Editing a nanobody against acyl carrier protein

The target is acyl carrier protein: MDELKQIFSSVTGMKVEDINDNISRDNNDDVWDSFAHLMLISEIEDKLKIKFTMEEVEGIRNFKQLNDIAAKKRG

The starting nanobody, numbered sequentially along its chain: QVQLQESGGGLVQAGGSLRLSCAASGSISSILRIGWYRQAPGKQRELVAVILLGVPGDADSVKGRFTISRDNAKNTVYLQMDSLRPEDTAVYYCNARLPGGGRDQYWGQGTQVTVSS

Structure prediction before any mutation:
Amino acid sequence: MDELKQIFSSVTGMKVEDINDNISRDNNDDVWDSFAHLMLISEIEDKLKIKFTMEEVEGIRNFKQLNDIAAKKRG
Amino acid sequence: QVQLQESGGGLVQAGGSLRLSCAASGSISSILRIGWYRQAPGKQRELVAVILLGVPGDADSVKGRFTISRDNAKNTVYLQMDSLRPEDTAVYYCNARLPGGGRDQYWGQGTQVTVSS
Repeated sequence: MDELKQIFSSVTGMKVEDINDNISRDNNDDVWDSFAHLMLISEIEDKLKIKFTMEEVEGIRNFKQLNDIAAKKRG
Repeated sequence: QVQLQESGGGLVQAGGSLRLSCAASGSISSILRIGWYRQAPGKQRELVAVILLGVPGDADSVKGRFTISRDNAKNTVYLQMDSLRPEDTAVYYCNARLPGGGRDQYWGQGTQVTVSS
């Protein structure tokens, strides 16, 4: 939870307090573009020791989805 | 504060090469993201290449033709542009973002690249 927000903040530059379930790649395309998205996935995989499928990487469009999928994979 | 100064633009024939430089001053060691954007007449500014958390990447429109690199000793980021095409004609801008500032970013003044056919 807090760990995921910290990773998200470190990649996008957004303040942790501004990160919520409504943050999306559509309404934050300046900081959550395709390059940031791939780096974010890589950082999450490395730090949380999980793996996303290509379908998940392509399908994650907002923080809620990112958080829900990551939580499911951590157990 | 970070100040950015581009150089290396100019006129070049199609198929040629140019290397753009972006010299940075100030607190460059903490830069989250630094890269190059371009804006052609009548078009929106688009990302060309970036180094994010030390990892380089390029946009699909320039895939494999442009290489971004960084010289830490000179606090300078380069854009090596090869196999240039007339559609690469644009003003090229250097851009930097620092961690923790949300959307705070710094821009250079831009350098014109003109590719003749």

All structures and changes in binding described here are computed predictions, not measurements.

Step 1. What do L53I and D58N do to the starting design, the initial reference? In the binder's CDR2, Leu53 rests against target Val11 and Met39, and Asp58 grazes target Phe35.

Result: Predicted affinity is much lower, and the binder cannot be placed reliably. Isoleucine branches closer to the backbone and asparagine removes a charge, but their effects cannot be separated.

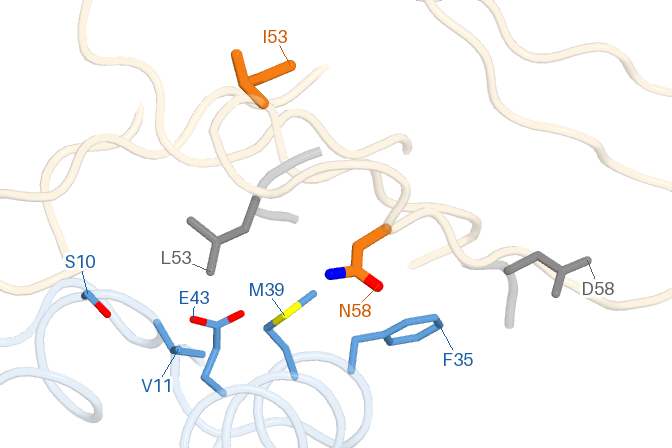
L53I and D58N overlaid on the reference pose near target Val11, Phe35 and Met39, with old side chains gray, new ones orange and target residues blue. In every panel, a dashed line is a polar contact in that particular model; the text goes by what most predictions agree on, which may be fewer bonds.

Step 2. How do D58E and G102P fare? Binder Asp58 lies at the edge of target Phe35, while Gly102 in CDR3 makes a backbone hydrogen bond with target Gly13.

Result: The pair is predicted to diminish binding sharply, leaving no dependable pose. Proline restricts the backbone and lacks an amide hydrogen, so it may disrupt the pairing with Gly13, though Glu58 could also contribute.

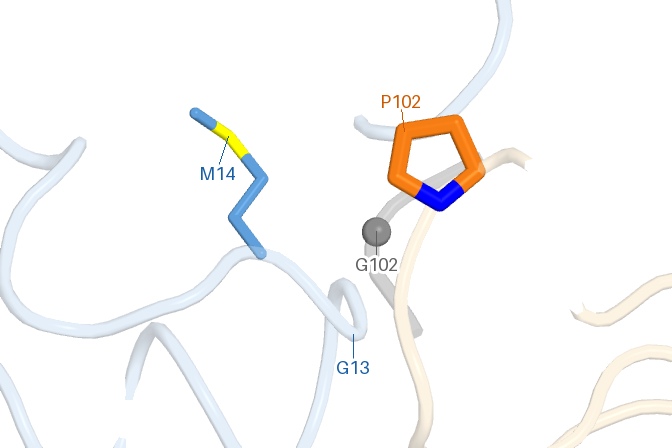
G102P overlaid on the reference pose beside target Gly13 and Met14.

Step 3. What about D58I alone, which puts a hydrophobic side chain where the binder's aspartate brushes target Phe35?

Result: Predicted affinity is essentially unchanged, and the reference stays. Ile58 touches the ring just as lightly, suggesting that the acid adds little here.

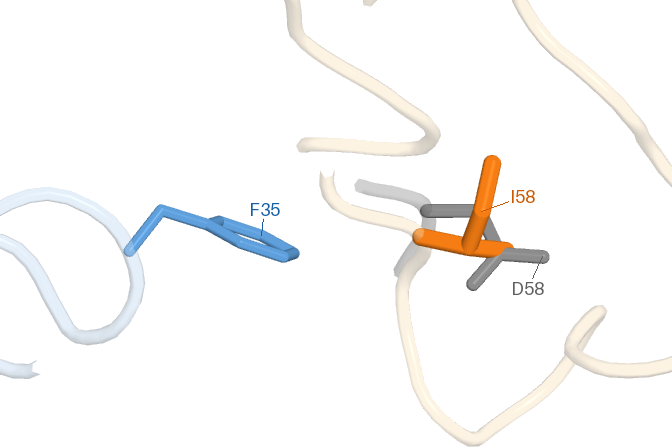
D58I beside target Phe35.

Step 4. What happens with L52W and D58S? Binder Leu52 in CDR2 sits against Ala36 and Met39 on a target helix, and Asp58 skims target Phe35.

Result: This is a poorer predicted binder, with an uncertain placement. Tryptophan may be too large for the space leucine fills, although it is not tested apart from the serine.

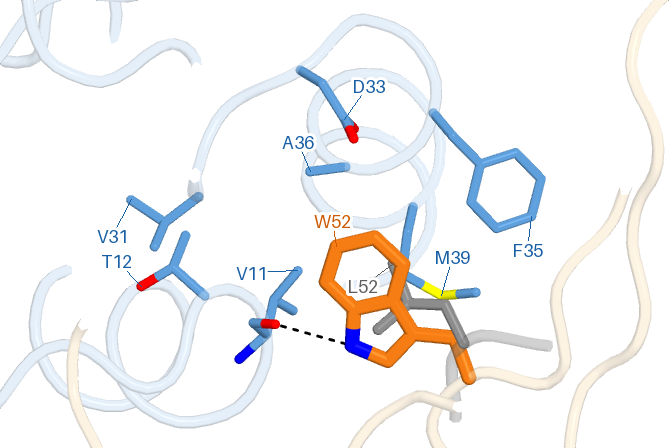
L52W with target Val11, Phe35, Ala36 and Met39.

Step 5. What comes of combining R33S, A59E and R97L? Binder Arg33 in CDR1 forms a salt bridge with target Asp33, Ala59 in CDR2 grazes target Phe35, and Arg97 in CDR3 hydrogen-bonds to the backbone of target Asp30.

Result: The combination is expected to hurt binding badly, and no clear pose emerges. Removing two positive charges and adding a negative one probably suits this acidic target loop poorly.

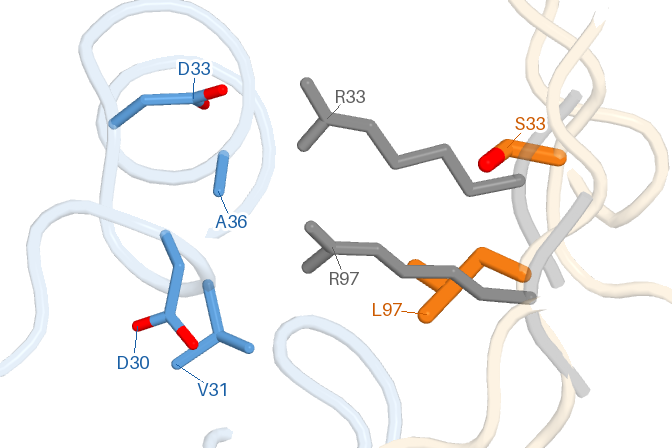
R97L and R33S overlaid on the reference pose near target Asp30 and Asp33.

Step 6. How does L53Y fare, placing an aromatic ring where the binder's leucine meets target Val11 and Met39?

Result: Predicted affinity drops steeply, and the model cannot settle on a complex. A broad, rigid ring may not fit between these helical residues as a slimmer chain does.

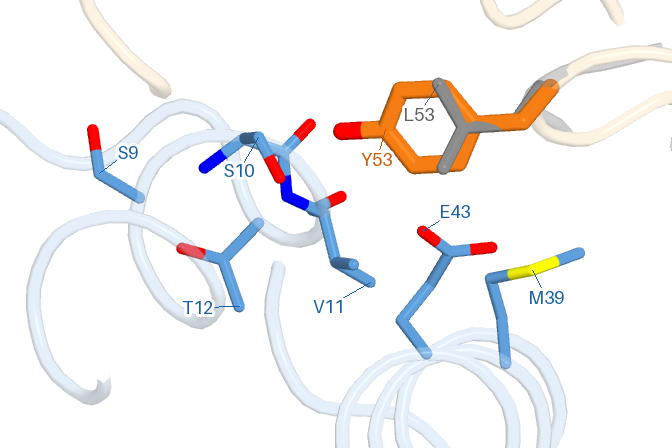
L53Y overlaid on the reference pose among target Ser10, Val11, Met39 and Glu43.

Step 7. What does R103H do? Binder Arg103 in CDR3 hydrogen-bonds to target Asn28 and forms a salt bridge with target Asp30.

Result: The edit is predicted to boost binding, and this design becomes the reference. His103 hydrogen-bonds to both residues and lies against them and target Val31. Binder Arg97 now also presses against Asp30, and binder Gly101 gains a backbone hydrogen bond with target Gly13. The compact ring seems to seat CDR3 more closely, outweighing the lost salt bridge.

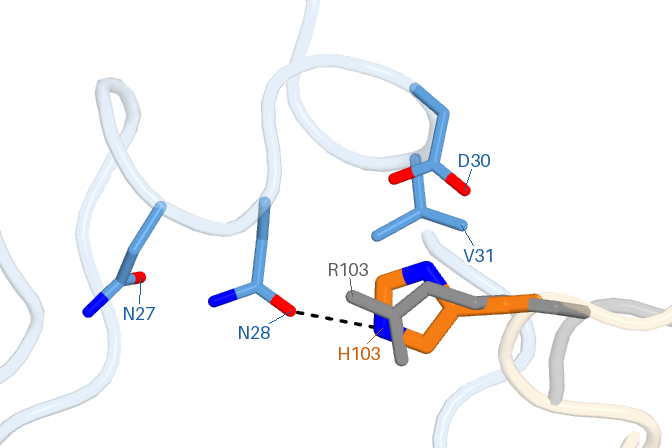
R103H with target Asn28, Asp30 and Val31.

Step 8. With His103 in place, what is the effect of G101T? Binder Gly101 pairs with target Gly13 through its backbone.

Result: The variant is a far poorer predicted binder and has no reliable pose. Glycine can adopt backbone angles that threonine resists, and this loop may need them.

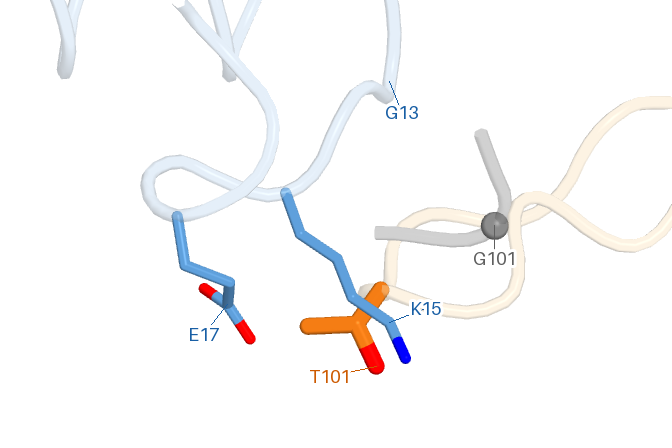
G101T overlaid on the reference pose near target Gly13, Lys15 and Glu17.

Step 9. How do R33K and V50Q work together? Binder Arg33 pairs with the charge of target Asp33, and Val50 in CDR2 rests on target Phe35.

Result: Predicted affinity is much lower, with the binder's position unresolved. Lysine keeps the charge but loses arginine's forked hydrogen-bonding group, while glutamine brings a polar amide to a hydrophobic contact. Either could be responsible.

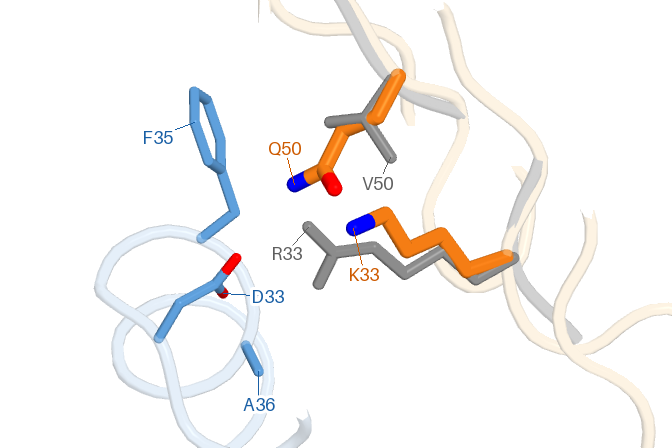
R33K and V50Q overlaid on the reference pose near target Asp33 and Phe35.

Step 10. What follows from G57D, at a CDR2 glycine of the binder that only skims target Phe35?

Result: It is expected to hurt binding severely, and no trustworthy complex forms. So light a contact does not explain this; the loop may need glycine's flexibility, or a charge may sit badly near the ring.

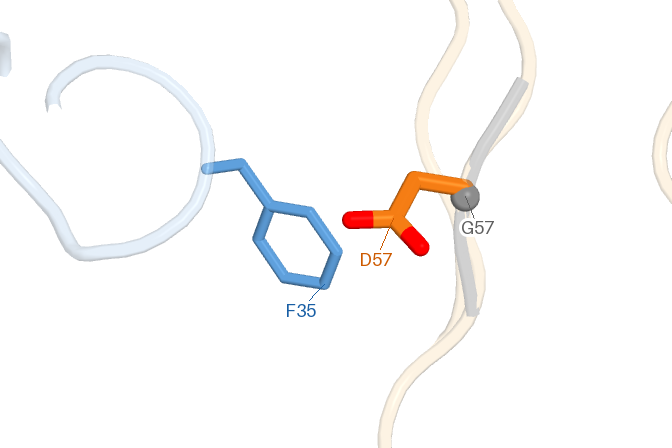
G57D overlaid on the reference pose beside target Phe35.

Step 11. What do V50I and V55F do? These CDR2 valines of the binder lie against target Phe35 and Met39, respectively.

Result: Together they are predicted to diminish binding greatly, and the pose becomes uncertain. Both add bulk while staying hydrophobic, so one or both may crowd the target helix.

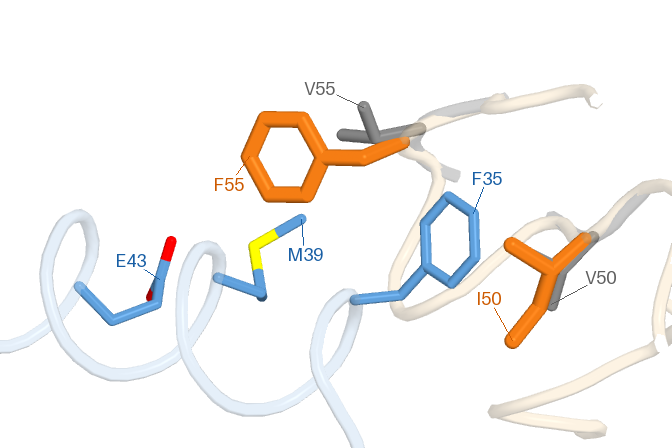
V55F and V50I overlaid on the reference pose near target Phe35, Met39 and Glu43.

Step 12. How about G101I, a hydrophobic replacement for a binder glycine whose backbone bonds to target Gly13?

Result: Predicted affinity falls a long way, with no well-defined pose. Polar threonine and nonpolar isoleucine fare alike, which points to their branched shape or the loss of glycine rather than to polarity.

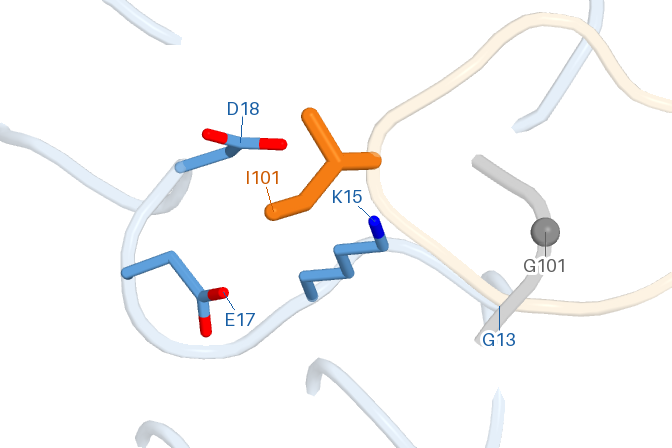
G101I overlaid on the reference pose near target Gly13, Lys15, Glu17 and Asp18.

Step 13. What does A59Q change? The binder's small Ala59 has only a glancing contact with target Phe35.

Result: It makes a much poorer predicted binder that cannot be positioned with confidence. The contacts offer little explanation, though a longer side chain may simply lack room.

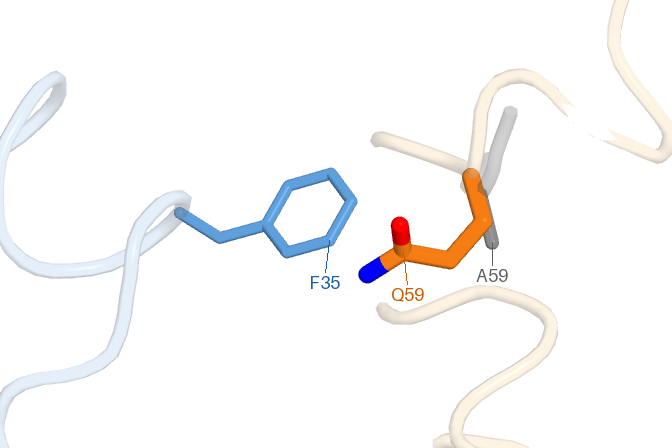
A59Q overlaid on the reference pose beside target Phe35.

Step 14. What happens with G102Y and H103Y? Binder Gly102 bonds to the backbone of target Gly13, and His103 nestles against target Asn28, Asp30 and Val31, hydrogen-bonding to the first two.

Result: The pair is expected to hurt binding heavily and yields no convincing pose. Two adjacent tyrosines may overfill this closely fitted stretch, but neither is tested alone.

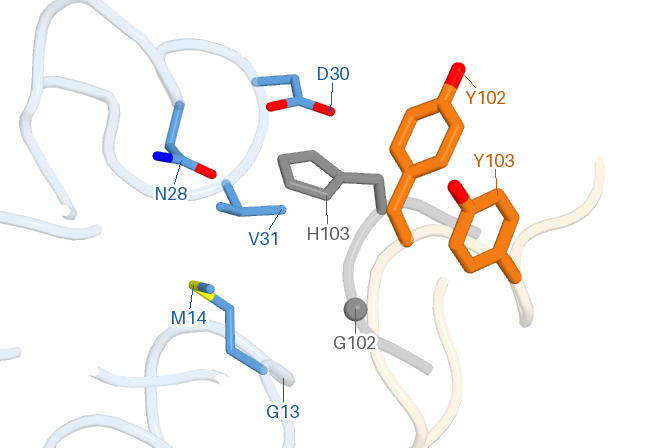
G102Y and H103Y overlaid on the reference pose near target Gly13, Asn28, Asp30 and Val31.

Step 15. How do D58Y and G100T fare? Binder Asp58 brushes target Phe35, and Gly100 in CDR3 shares a backbone hydrogen bond with target Gly13.

Result: Predicted affinity is far lower, and the placement is unreliable. The ring at 58 might crowd Phe35, or threonine's branching next to the backbone might strain CDR3.

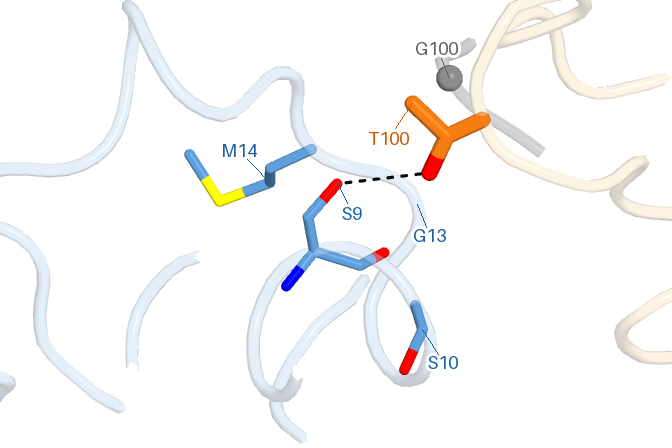
G100T near target Ser9, Ser10, Gly13 and Met14.

Step 16. What about D58I with G100Y, again changing the binder residues that graze target Phe35 and hydrogen-bond to target Gly13?

Result: This is a better predicted binder, and both edits join His103 in the new reference. Ile58 still only brushes Phe35, while Tyr100 lightly touches target Ser9, Gly13 and Lys15 without the backbone bond. D58I made little difference in step 3, which hints at the tyrosine, but these faint contacts do not explain the gain.

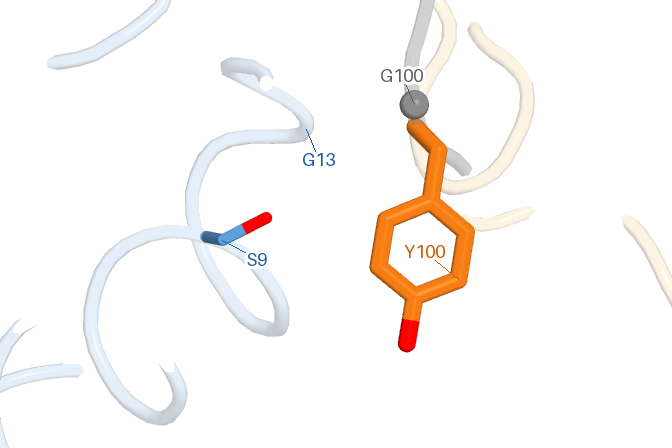
G100Y beside target Ser9 and Gly13.

Step 17. What do R33P and L52I do? Binder Arg33 makes the salt bridge to target Asp33, and Leu52 lies against target Ala36 and Met39.

Result: They are predicted to diminish binding, and the nanobody adopts a different pose. Pro33 now meets target Phe35 and Met39, and Ile52 meets those two and target Leu38. Losing the salt bridge may let the binder shift along the hydrophobic patch, though the isoleucine could play a part.

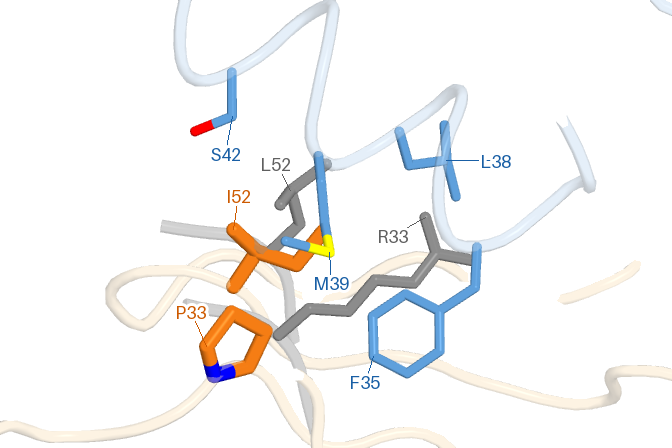
L52I and R33P with target Phe35, Leu38 and Met39, the old binder overlaid on the new pose.

Step 18. What comes of L53K, P99K and Y100N? Binder Leu53 rests on target Val11 and Met39, Pro99 in CDR3 has no lasting target contact, and Tyr100 skims target Ser9, Gly13 and Lys15.

Result: Predicted affinity is higher, and all three edits are kept. Lys53 retains the contacts with Val11 and Met39 and adds a hydrogen bond to target Ser10 and a salt bridge to target Glu43, despite the like charge of target Lys47 nearby. Its slender, flexible chain probably fits where tyrosine's ring does not. Asn100 hydrogen-bonds to Ser9 and restores the backbone bond to Gly13, while Lys99 makes no persistent contact. Binder Leu32 shifts from target Val11 to Thr12. The new polar bonds plausibly help, but no edit can be credited alone.

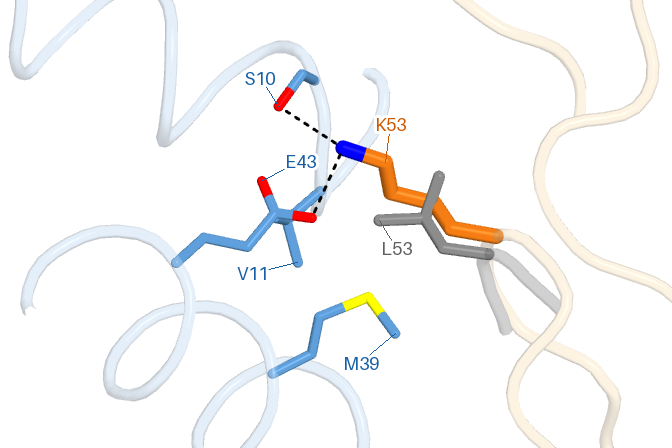
L53K with target Ser10, Val11, Met39 and Glu43.

The best design overall comes from step 18 and carries L53K, D58I, P99K, G100N and R103H. It is a far better predicted binder than the start, with a confidently modelled interface.

Its sequence is: QVQLQESGGGLVQAGGSLRLSCAASGSISSILRIGWYRQAPGKQRELVAVILKGVPGIADSVKGRFTISRDNAKNTVYLQMDSLRPEDTAVYYCNARLKNGGHDQYWGQGTQVTVSS

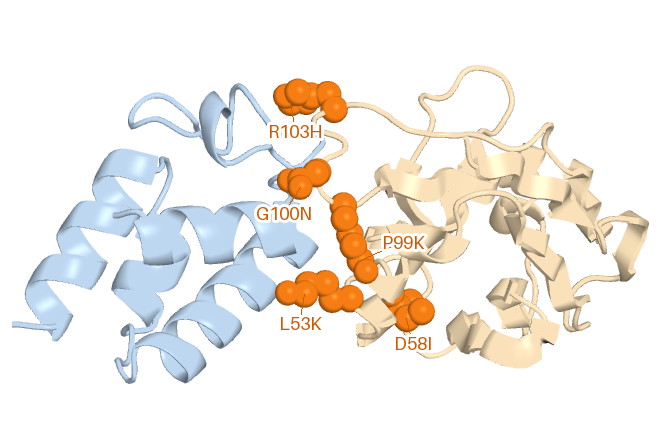
The whole final complex, with the target pale blue, the binder pale orange and side chains that differ from the start as orange spheres.

What does this target want from a binder? The predictions favor modest hydrophobic side chains over its helices: binder framework Leu47 and CDR2 Val50 on target Phe35, Leu52 on Ala36 and Met39, Val55 on Met39, and Leu32 on Thr12. At binder position 53, they favor a long, flexible chain that crosses target Val11 and Met39 and carries a positive charge to Glu43.

The target's acidic loop is best met, in these models, by binder Arg33 at Asp33, Arg97 at Asp30, and a compact, hydrogen-bonding histidine at 103 against Asn28, Asp30 and Val31. Target Gly13 calls for backbone pairing with binder positions 100 to 102, with glycines at 101 and 102 and an asparagine at 100 that also reaches target Ser9.

The clearest things to avoid, each predicted to hurt on its own, are branched side chains at binder position 101, tyrosine at 53, aspartate at 57 and glutamine at 59, even though the last two positions hardly touch the target. Replacing Arg33 or Arg97, enlarging the other hydrophobic CDR2 contacts, and changing Gly102 also look unfavorable, though that evidence comes only from combined edits.